# Reshaping a minibinder for a HIT family protein

Our target was a HIT family protein from Hyphomicrobiales.

Target sequence: MEIPPHFHVVETAGWLVNHRMNSALPGYLMIGSKTDTTDLSDLSVNALAEFGPLLARAQSALKQELNAQRVYIGRYGHTPGYPIHFHVIPIYDWVEELFWKDARYRLLANFAEGPGETATDGAELTLFVWREFCERAIPPPITGPSVSEAIQLLRDTMVFPAL

Starting binder sequence: MSKKYKKLKKKNKKAEKKFKKLMKKVLKDFIKENPGASKKEIKKVKKLALKLYYSFVNALDLGLMDLSMSNY

The predicted pose of the binder on its target:
């Protein structure tokens, strides 16, 4: 796995935290295992012990430095050959404002009664972020720090392991 | 992007086109088979067809998204 160093945010013995290479959403982080395995049970005890504190620190940094309102955390994908990695997705107020304007979403409310407006559907918000900031050739305008500025802010916050 | 991702994206685009055409045909057939339908009733069918189209596209895109999220 080769991630250009300018995407790197912080590194531990077992993990690399990088900004997602194909996302224009500032602060979209990946936490990837350095072990070339696909099953969590194959990680060393040390790597597993590092993960929880590292994830908590990433979420806190996104909230404090980038003003993310919420942080979605997920493991996805079914492509063989990729090591374990987690998506850490910051949801900013301005992103959610764009989401609520878009008629393509809130399918649960349209067909089967789902959570109300105050209980945001994380699956639909994740799809929105993917479409608008990962797949779209020209993403919506960014409010606040750029991708490069977000990486630097997060490096400055996360450079010291708190573990 | 992986070769598998690009292939699925192309296949999905074709399926989306076919489904959009199907939704347009459903509306056209409704109007033809219900000549007494009001403008309000036709608008309801148009709205439902659009919701079905978005639902179909969203379902296909969830698969693409899941596959794309295997990458860093």
């Amino acid at each position: 796995m080769e991630i250009p160093p300018h995407f790197h945010v912080v590194e531990t013995a077992g993990w690399l935290v990088n900004h997602r290479m194909n996302s224009a959403l500032p602060g979209y982080l990946m936490i990837g295992s350095k072990t070339d395995t696909t099953d969590l049970s194959d990680l060393s005890v040390n790597a597993l012990a590092e993960f929880g504190p590292l994830l908590a620190r990433a979420q806190s940094a996104l909230k404090q430095e980038l003003n993310a309102q919420r942080v979605y955390i997920g493991r996805y994908g079914h492509t063989p050959g990729y090591p374990i990695h987690f998506h850490v997705i910051p949801i900013y107020d301005w992103v959610e404002e764009l989401f609520w304007k878009d008629a393509r979403y809130r399918l649960l409310a349209n067909f089967a009664e789902g959570p109300g407006e105050t209980a945001t559907d994380g699956a639909e918000l994740t799809l929105f972020v993917w479409r608008e900031f990962c797949e779209r050739a020209i993403p919506p305008p960014i409010t606040g720090p750029s991708v490069s500025e977000a990486i630097q802010l997060l490096r400055d916050t996360m450079v010291f392991p708190a573990l | 992007m992986s070769k598998k991702y690009k292939k699925l994206k192309k296949k999905n685009k074709k399926a989306e086109k076919k489904f959009k055409k199907l939704m347009k045909k459903v509306l056209k057939d409704f109007i033809k088979e219900n000549p007494g339908a009001s403008k309000k009733e036709i608008k309801k069918v148009k709205k439902l067809a659009l919701k079905l189209y978005y639902s179909f596209v969203n379902a296909l895109d969830l698969g693409l998204m899941d596959l794309s999220m295997s990458n860093y």

Every structure and outcome here was predicted by computation, and none was measured.

## 1. K9G, Y54G and S70A

We began with K9G, Y54G and S70A, and the predicted call was much weaker binding. In the parent, our starting design, Lys9 on the first helix formed a salt bridge with the target's Glu135. On the second helix, Tyr54 rested against the target's Arg104, and Ser70 hydrogen-bonded to its Thr79.

The variant could not be placed reliably on the target. It had lost a charge, a ring and a hydroxyl, and glycine tends to loosen helices, so any of the mutations could have contributed.

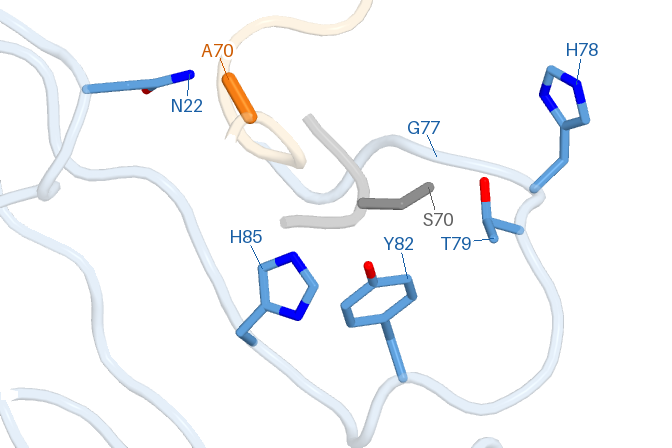
S70A laid onto the parent's pose, with the old side chain gray, the new one orange, and target residues including Thr79, Tyr82 and His85 blue. In every panel, a dashed line is a polar contact in that particular model; some don't hold up in repeat predictions, and the text doesn't count them.

## 2. V45A, S55Q and D66Q

With V45A, S55Q and D66Q, all on the second helix, the modelled complex stayed about as strong as before. Position 45 had no lasting target contact either way. Gln55 settled against the target's Leu107 and Phe111, which serine had only grazed, while Gln66 gave up the aspartate's hydrogen bond to the backbone of target Gly77. The gain and loss may have cancelled, or both may have mattered little. We kept the parent.

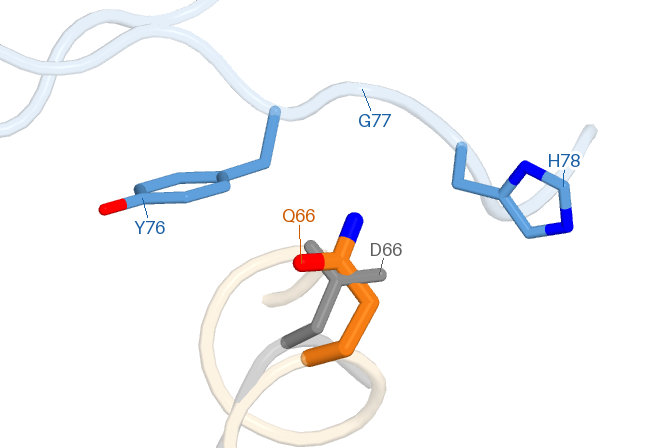
D66Q beside the target's Tyr76, Gly77 and His78.

## 3. V57K and L67S

When V57K and L67S were introduced, binding was predicted to weaken. The parent's Val57 only brushed the target's Arg131, and Leu67 hardly reached its Thr79. Such light contacts explain little, and the variant gave no trustworthy pose. Possibly the new lysine was repelled by Arg131, or serine supported the helix less well than leucine.

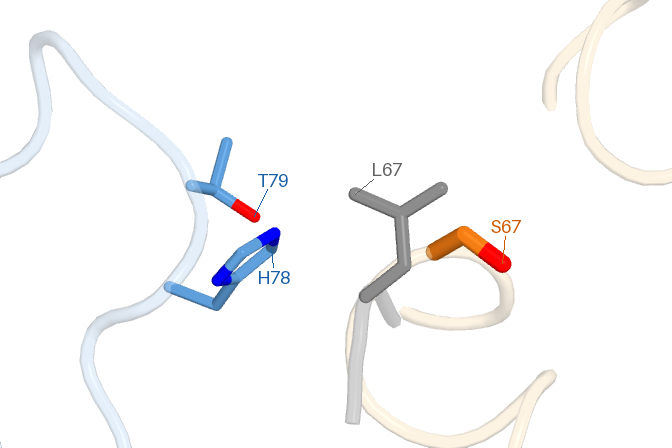
L67S near the target's His78 and Thr79.

## 4. S55L, N58E and L62V

The affinity of the S55L, N58E and L62V variant was estimated to be far below the parent's. The binder's Asn58 and Leu62 had both leaned on the target's Leu127, with Asn58 also hydrogen-bonding to Arg131, while Ser55 sat at the margin of the interface.

You might expect a glutamate to suit that arginine, but it would also bring charge beside a hydrophobic side chain. Valine, meanwhile, has less reach than leucine. With the variant's placement uncertain, both remained only possible explanations.

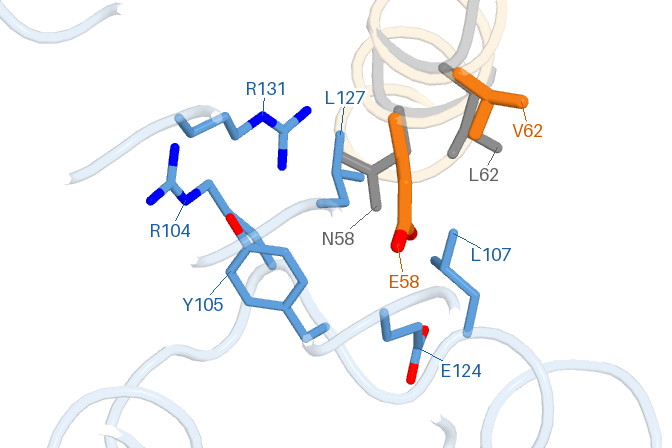
N58E and L62V overlaid on the parent's pose, with the target's Arg104, Leu127 and Arg131.

## 5. S55I, M65L and M69I

Following S55I, M65L and M69I, the target was expected to be bound far less well. The parent's Met65 lay across the target's Thr126, Leu127 and Trp130, and Met69 fitted against its Tyr76 and His87. No convincing complex emerged for the variant.

Both methionine replacements were still hydrophobic, so shape may have been the issue: a flexible, unbranched chain can fit where a branched one cannot. The isoleucine at the lightly engaged position 55 could also have played a part.

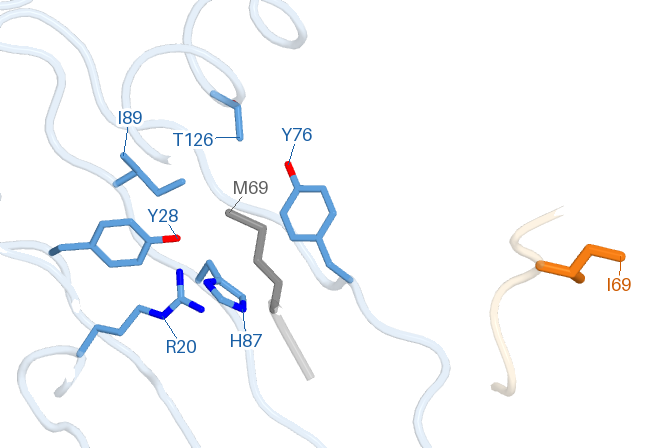
M69I superimposed on the parent's pose, among the target's Tyr76, His87 and Ile89.

## 6. D61I

For D61I alone, the computed verdict was far worse binding. Asp61, on the binder's second helix, had nestled against the target's Trp130 and Arg131 and formed a salt bridge with that arginine. The isoleucine variant had no dependable pose. Because nothing else changed, we can assign the loss to this mutation, most likely because a hydrocarbon side chain cannot pair with the arginine's charge.

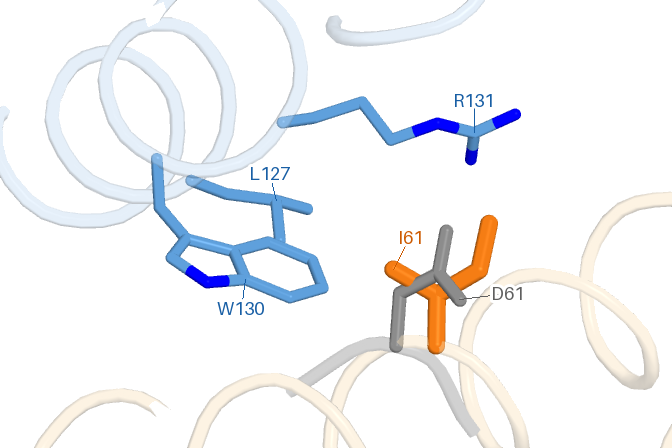
D61I with the target's Leu127, Trp130 and Arg131.

## 7. K9E, L52D and N58Q

Owing to K9E, L52D and N58Q, the modelled complex weakened greatly, and its arrangement became uncertain. The binder's Lys9 had paired with the target's Glu135, so glutamate would set like charges together. Leu52 had touched the target's Phe111, a poor partner for aspartate. Gln58 kept the amide that had bonded to target Arg131, but on a longer arm. Each was a plausible cost, and the starting design remained the parent.

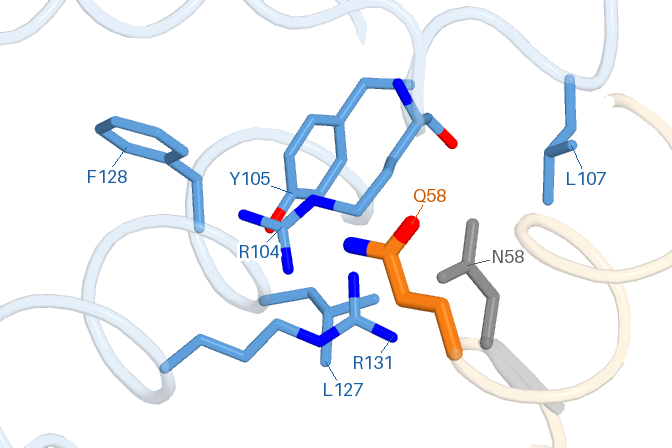
N58Q placed on the parent's pose, near the target's Arg104, Leu127 and Arg131.

## 8. L62F

Once L62F was introduced, predicted binding improved. Leu62, on the second helix, had contacted only the target's Leu127, whereas phenylalanine kept that contact and reached Ala123 as well. The larger ring probably covered this hydrophobic stretch of target helix more fully. Elsewhere, the binder's Tyr54 picked up the target's Ala103, and Tyr72 met its Tyr82. This variant became the parent.

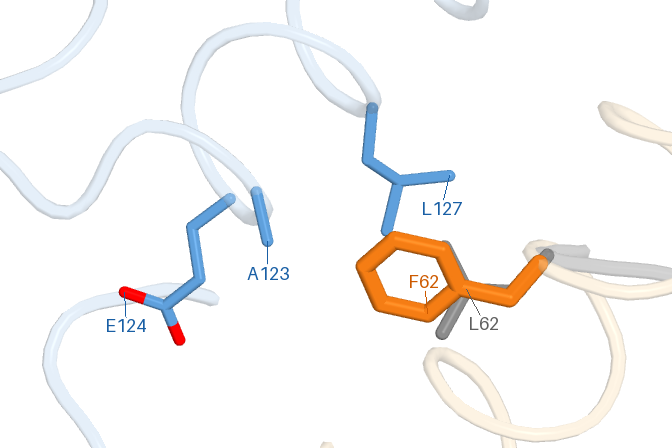
L62F beside the target's Ala123, Glu124 and Leu127.

## 9. N58Y, M69V and S70R

For the N58Y, M69V and S70R variant, estimated affinity was much lower than the new parent's. The binder's Asn58 had been hydrogen-bonding to both Arg131 and the Arg104 backbone of the target. Met69 lay against target Tyr76 and His87, and Ser70 bonded to the target loop at His78 and Thr79.

Two small polar residues became bulky and the methionine was shortened, so crowding and lost packing were both conceivable. There was no reliable structure to help us choose.

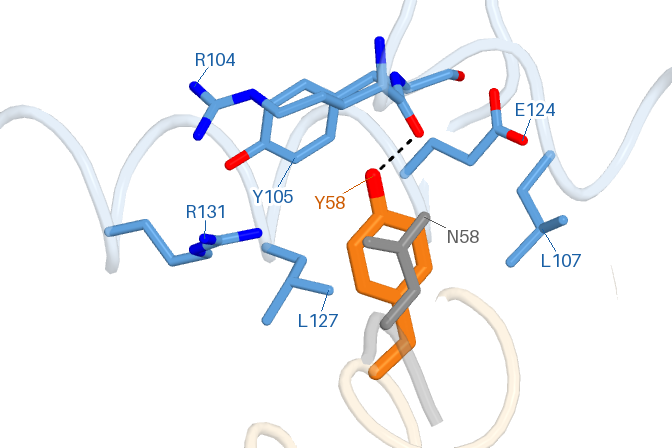
N58Y among the target's Arg104, Tyr105, Leu127 and Arg131.

## 10. Y54E and M65I

After Y54E and M65I, the target was predicted to be held far more weakly, with no well-defined binding mode. The first mutation removed the ring that had covered the target's Ala103 and Arg104. The second put a branched residue where methionine had spanned its Thr126, Leu127 and Trp130. That echoed step 5, although in neither case was the binder's Met65 changed alone.

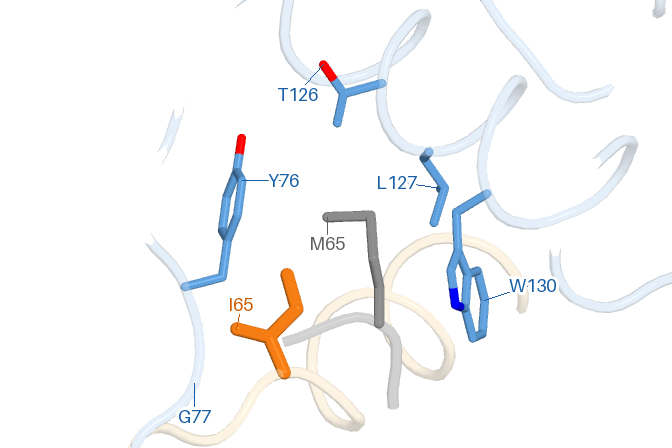
M65I set onto the parent's pose, with the target's Thr126, Leu127 and Trp130.

## 11. M69L and Y72L

On M69L and Y72L, the predicted call was much poorer binding. Tyr72, the binder's terminal residue, had lain against the target's Ile3, Met21 and Tyr82, while Met69 occupied its usual place by target Tyr76 and His87. Leucine offers neither tyrosine's flat ring nor methionine's reach, and either shortfall might explain why the variant found no clear position. The L62F design stayed as the parent.

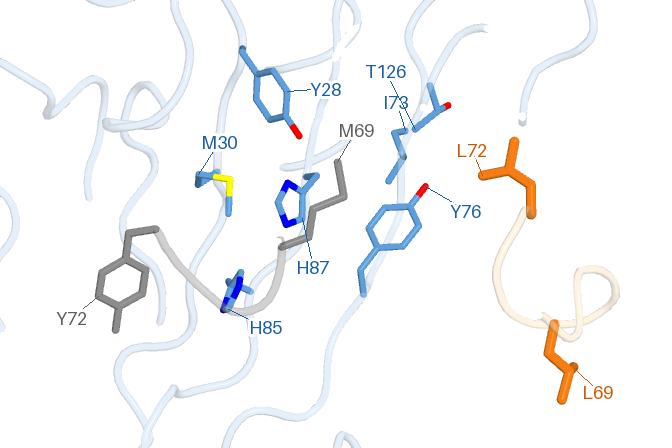
Y72L and M69L laid over the parent's pose, near the target's Met30, Tyr76, His85 and His87.

## 12. G63K and N71E

As a result of G63K and N71E, the modelled complex strengthened greatly. At the end of the second helix, Asn71 had touched only the target's Tyr82, while the longer glutamate lay against both Thr79 and Tyr82. Position 63 made no persistent contact before or after, though replacing glycine may have steadied the helix.

The binder's Ser68 also gained a hydrogen bond to target Arg20. In exchange, Asp66 lost its bond to target Gly77, Ser70 lost one to the Thr79 side chain, and Lys51 left target Asn110. We carried both mutations forward.

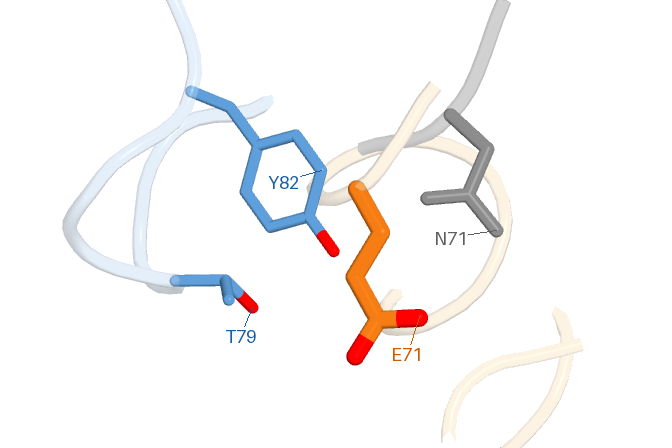
N71E next to the target's Thr79 and Tyr82.

## 13. K51A, L52I and V57A

When K51A, L52I and V57A went into the second helix, computed binding improved. Lys51 had been hydrogen-bonding to the target backbone at Arg106 and Ala109, and alanine instead tucked against Asn110 and Phe111. Ile52 restored a contact with target Phe111 that Leu52 no longer held steadily.

Ala57 bonded through its backbone to the target's Arg131, which valine had only skimmed, and the binder's Leu48 reached target Asn110. Smaller side chains may have let the helix sit closer, but no single mutation could be credited. All three passed into the new parent.

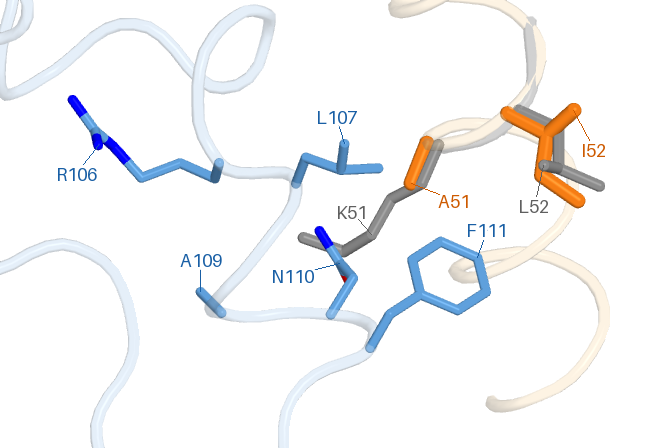
K51A and L52I with the target's Arg106, Ala109, Asn110 and Phe111.

## 14. I52M and S70N

The I52M and S70N variant's affinity was estimated to be close to the parent's. Met52 met the target's Phe111 as isoleucine had, suggesting that either hydrophobic residue could serve. Asn70 rested on target Thr79 without serine's hydrogen bonds, and the binder's Tyr72 lost a bond to target Asn18. Those losses were apparently small or compensated, and neither mutation was kept.

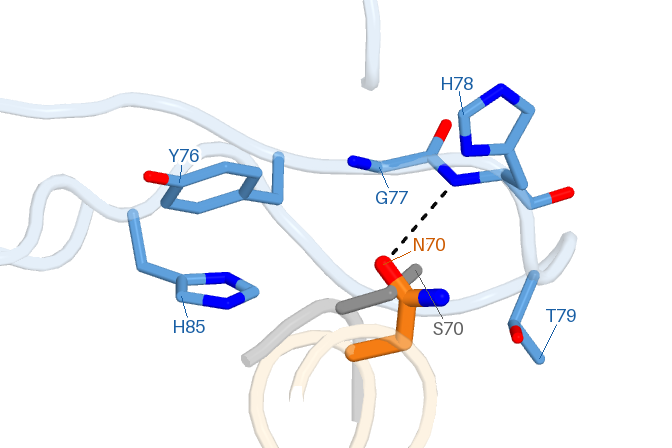
S70N near the target's His78, Thr79 and His85.

## 15. D66E

Following D66E, the target was expected to be bound about as well as by the parent. By now the binder's Asp66 only grazed the target's Tyr76 and His78, and glutamate merely added a glancing contact with Gly77. Together with the glutamine in step 2, this suggested a tolerant position at the interface's edge. Aspartate stayed.

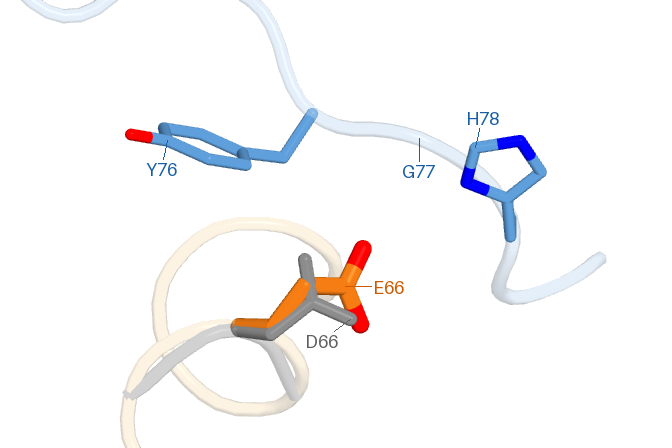
D66E alongside the target's Tyr76, Gly77 and His78.

## 16. E71N

For E71N, the computed verdict was weaker binding. Asparagine kept the contact with target Tyr82 but no longer reached Thr79. The binder's Leu48 also lost target Asn110 and Tyr72 its bond to Asn18, although Tyr5 gained packing against target Glu135.

This reversal left Lys63 in place, so it indicated that Glu71 contributed in its own right, perhaps through its longer reach along the target loop. We kept the glutamate.

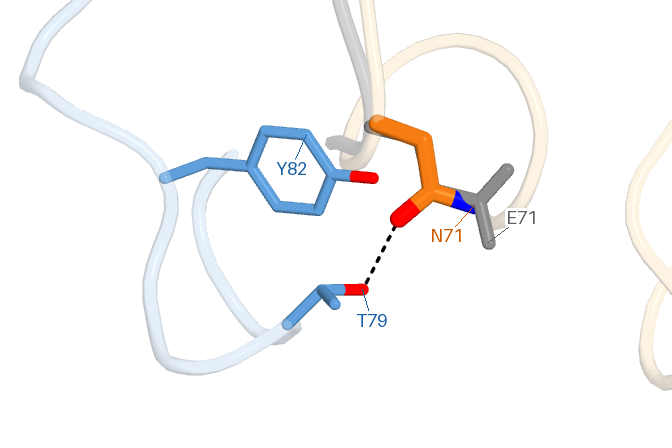
E71N beside the target's Thr79 and Tyr82.

## 17. S70Y

Owing to S70Y, the predicted complex weakened sharply. Tyrosine kept a hydrogen bond to the backbone of target Thr79 but lost the one to its side chain, and packed against Thr79 and Tyr82. Meanwhile the binder's Glu71 lost target Tyr82, Leu48 lost Asn110, and Tyr72 lost its bond to Asn18.

Since step 14 had tolerated the loss of serine's hydrogen bonds, bulk was the likelier problem, with the ring perhaps displacing Glu71. Serine stayed.

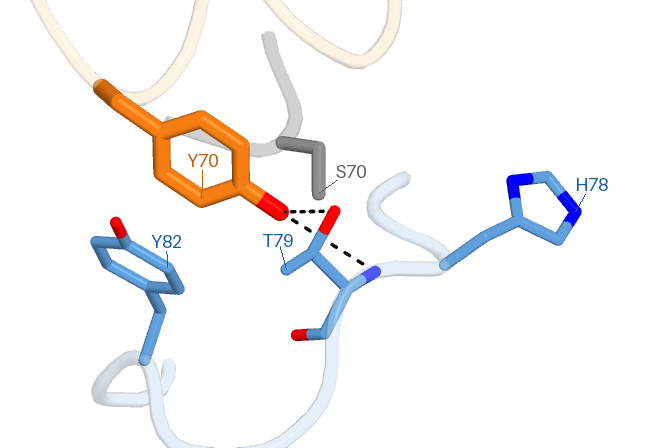
S70Y, with the parent laid onto the variant's pose, near the target's His78, Thr79 and Tyr82.

## What this target wants from a binder

The best design came from step 13 and carried K51A, L52I, V57A, L62F, G63K and N71E. Its interface was modelled with confidence, and it was predicted to bind far better than the starting design.

Final binder sequence: MSKKYKKLKKKNKKAEKKFKKLMKKVLKDFIKENPGASKKEIKKVKKLALAIYYSFANALDFKLMDLSMSEY

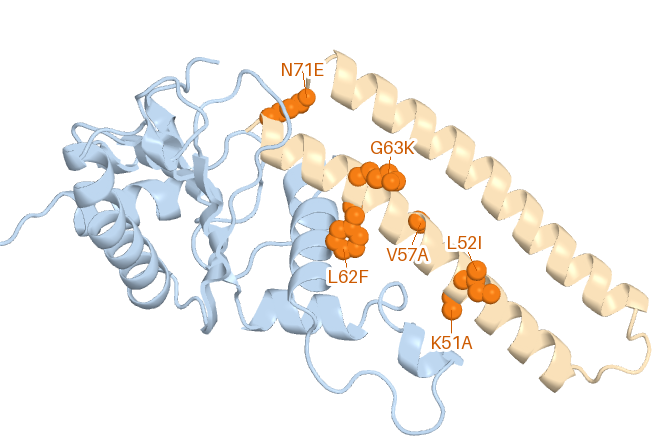
The whole final complex, with the target pale blue, the binder pale orange, and side chains that differ from the start as orange spheres.

Against the target helix bearing Leu127, Trp130 and Arg131, the predictions favored an aspartate at binder position 61 for the salt bridge and an aromatic ring at 62. Against the target loop bearing Thr79 and Tyr82, they favored a small polar residue at 70 and glutamate at 71. Single mutations supported each of these preferences.

With less certainty, because the mutations came in groups, they favored keeping the binder's Lys9 opposite target Glu135, a short amide at 58, flexible methionines at 65 and 69, and tyrosines at 54 and 72. The same caution applied to alanines at 51 and 57 and a hydrophobic residue at 52, facing target Phe111.

The clearest things to avoid were a hydrophobic replacement for Asp61 and a bulky ring at 70. Branched substitutes for either methionine also appeared only in variants predicted to bind far worse.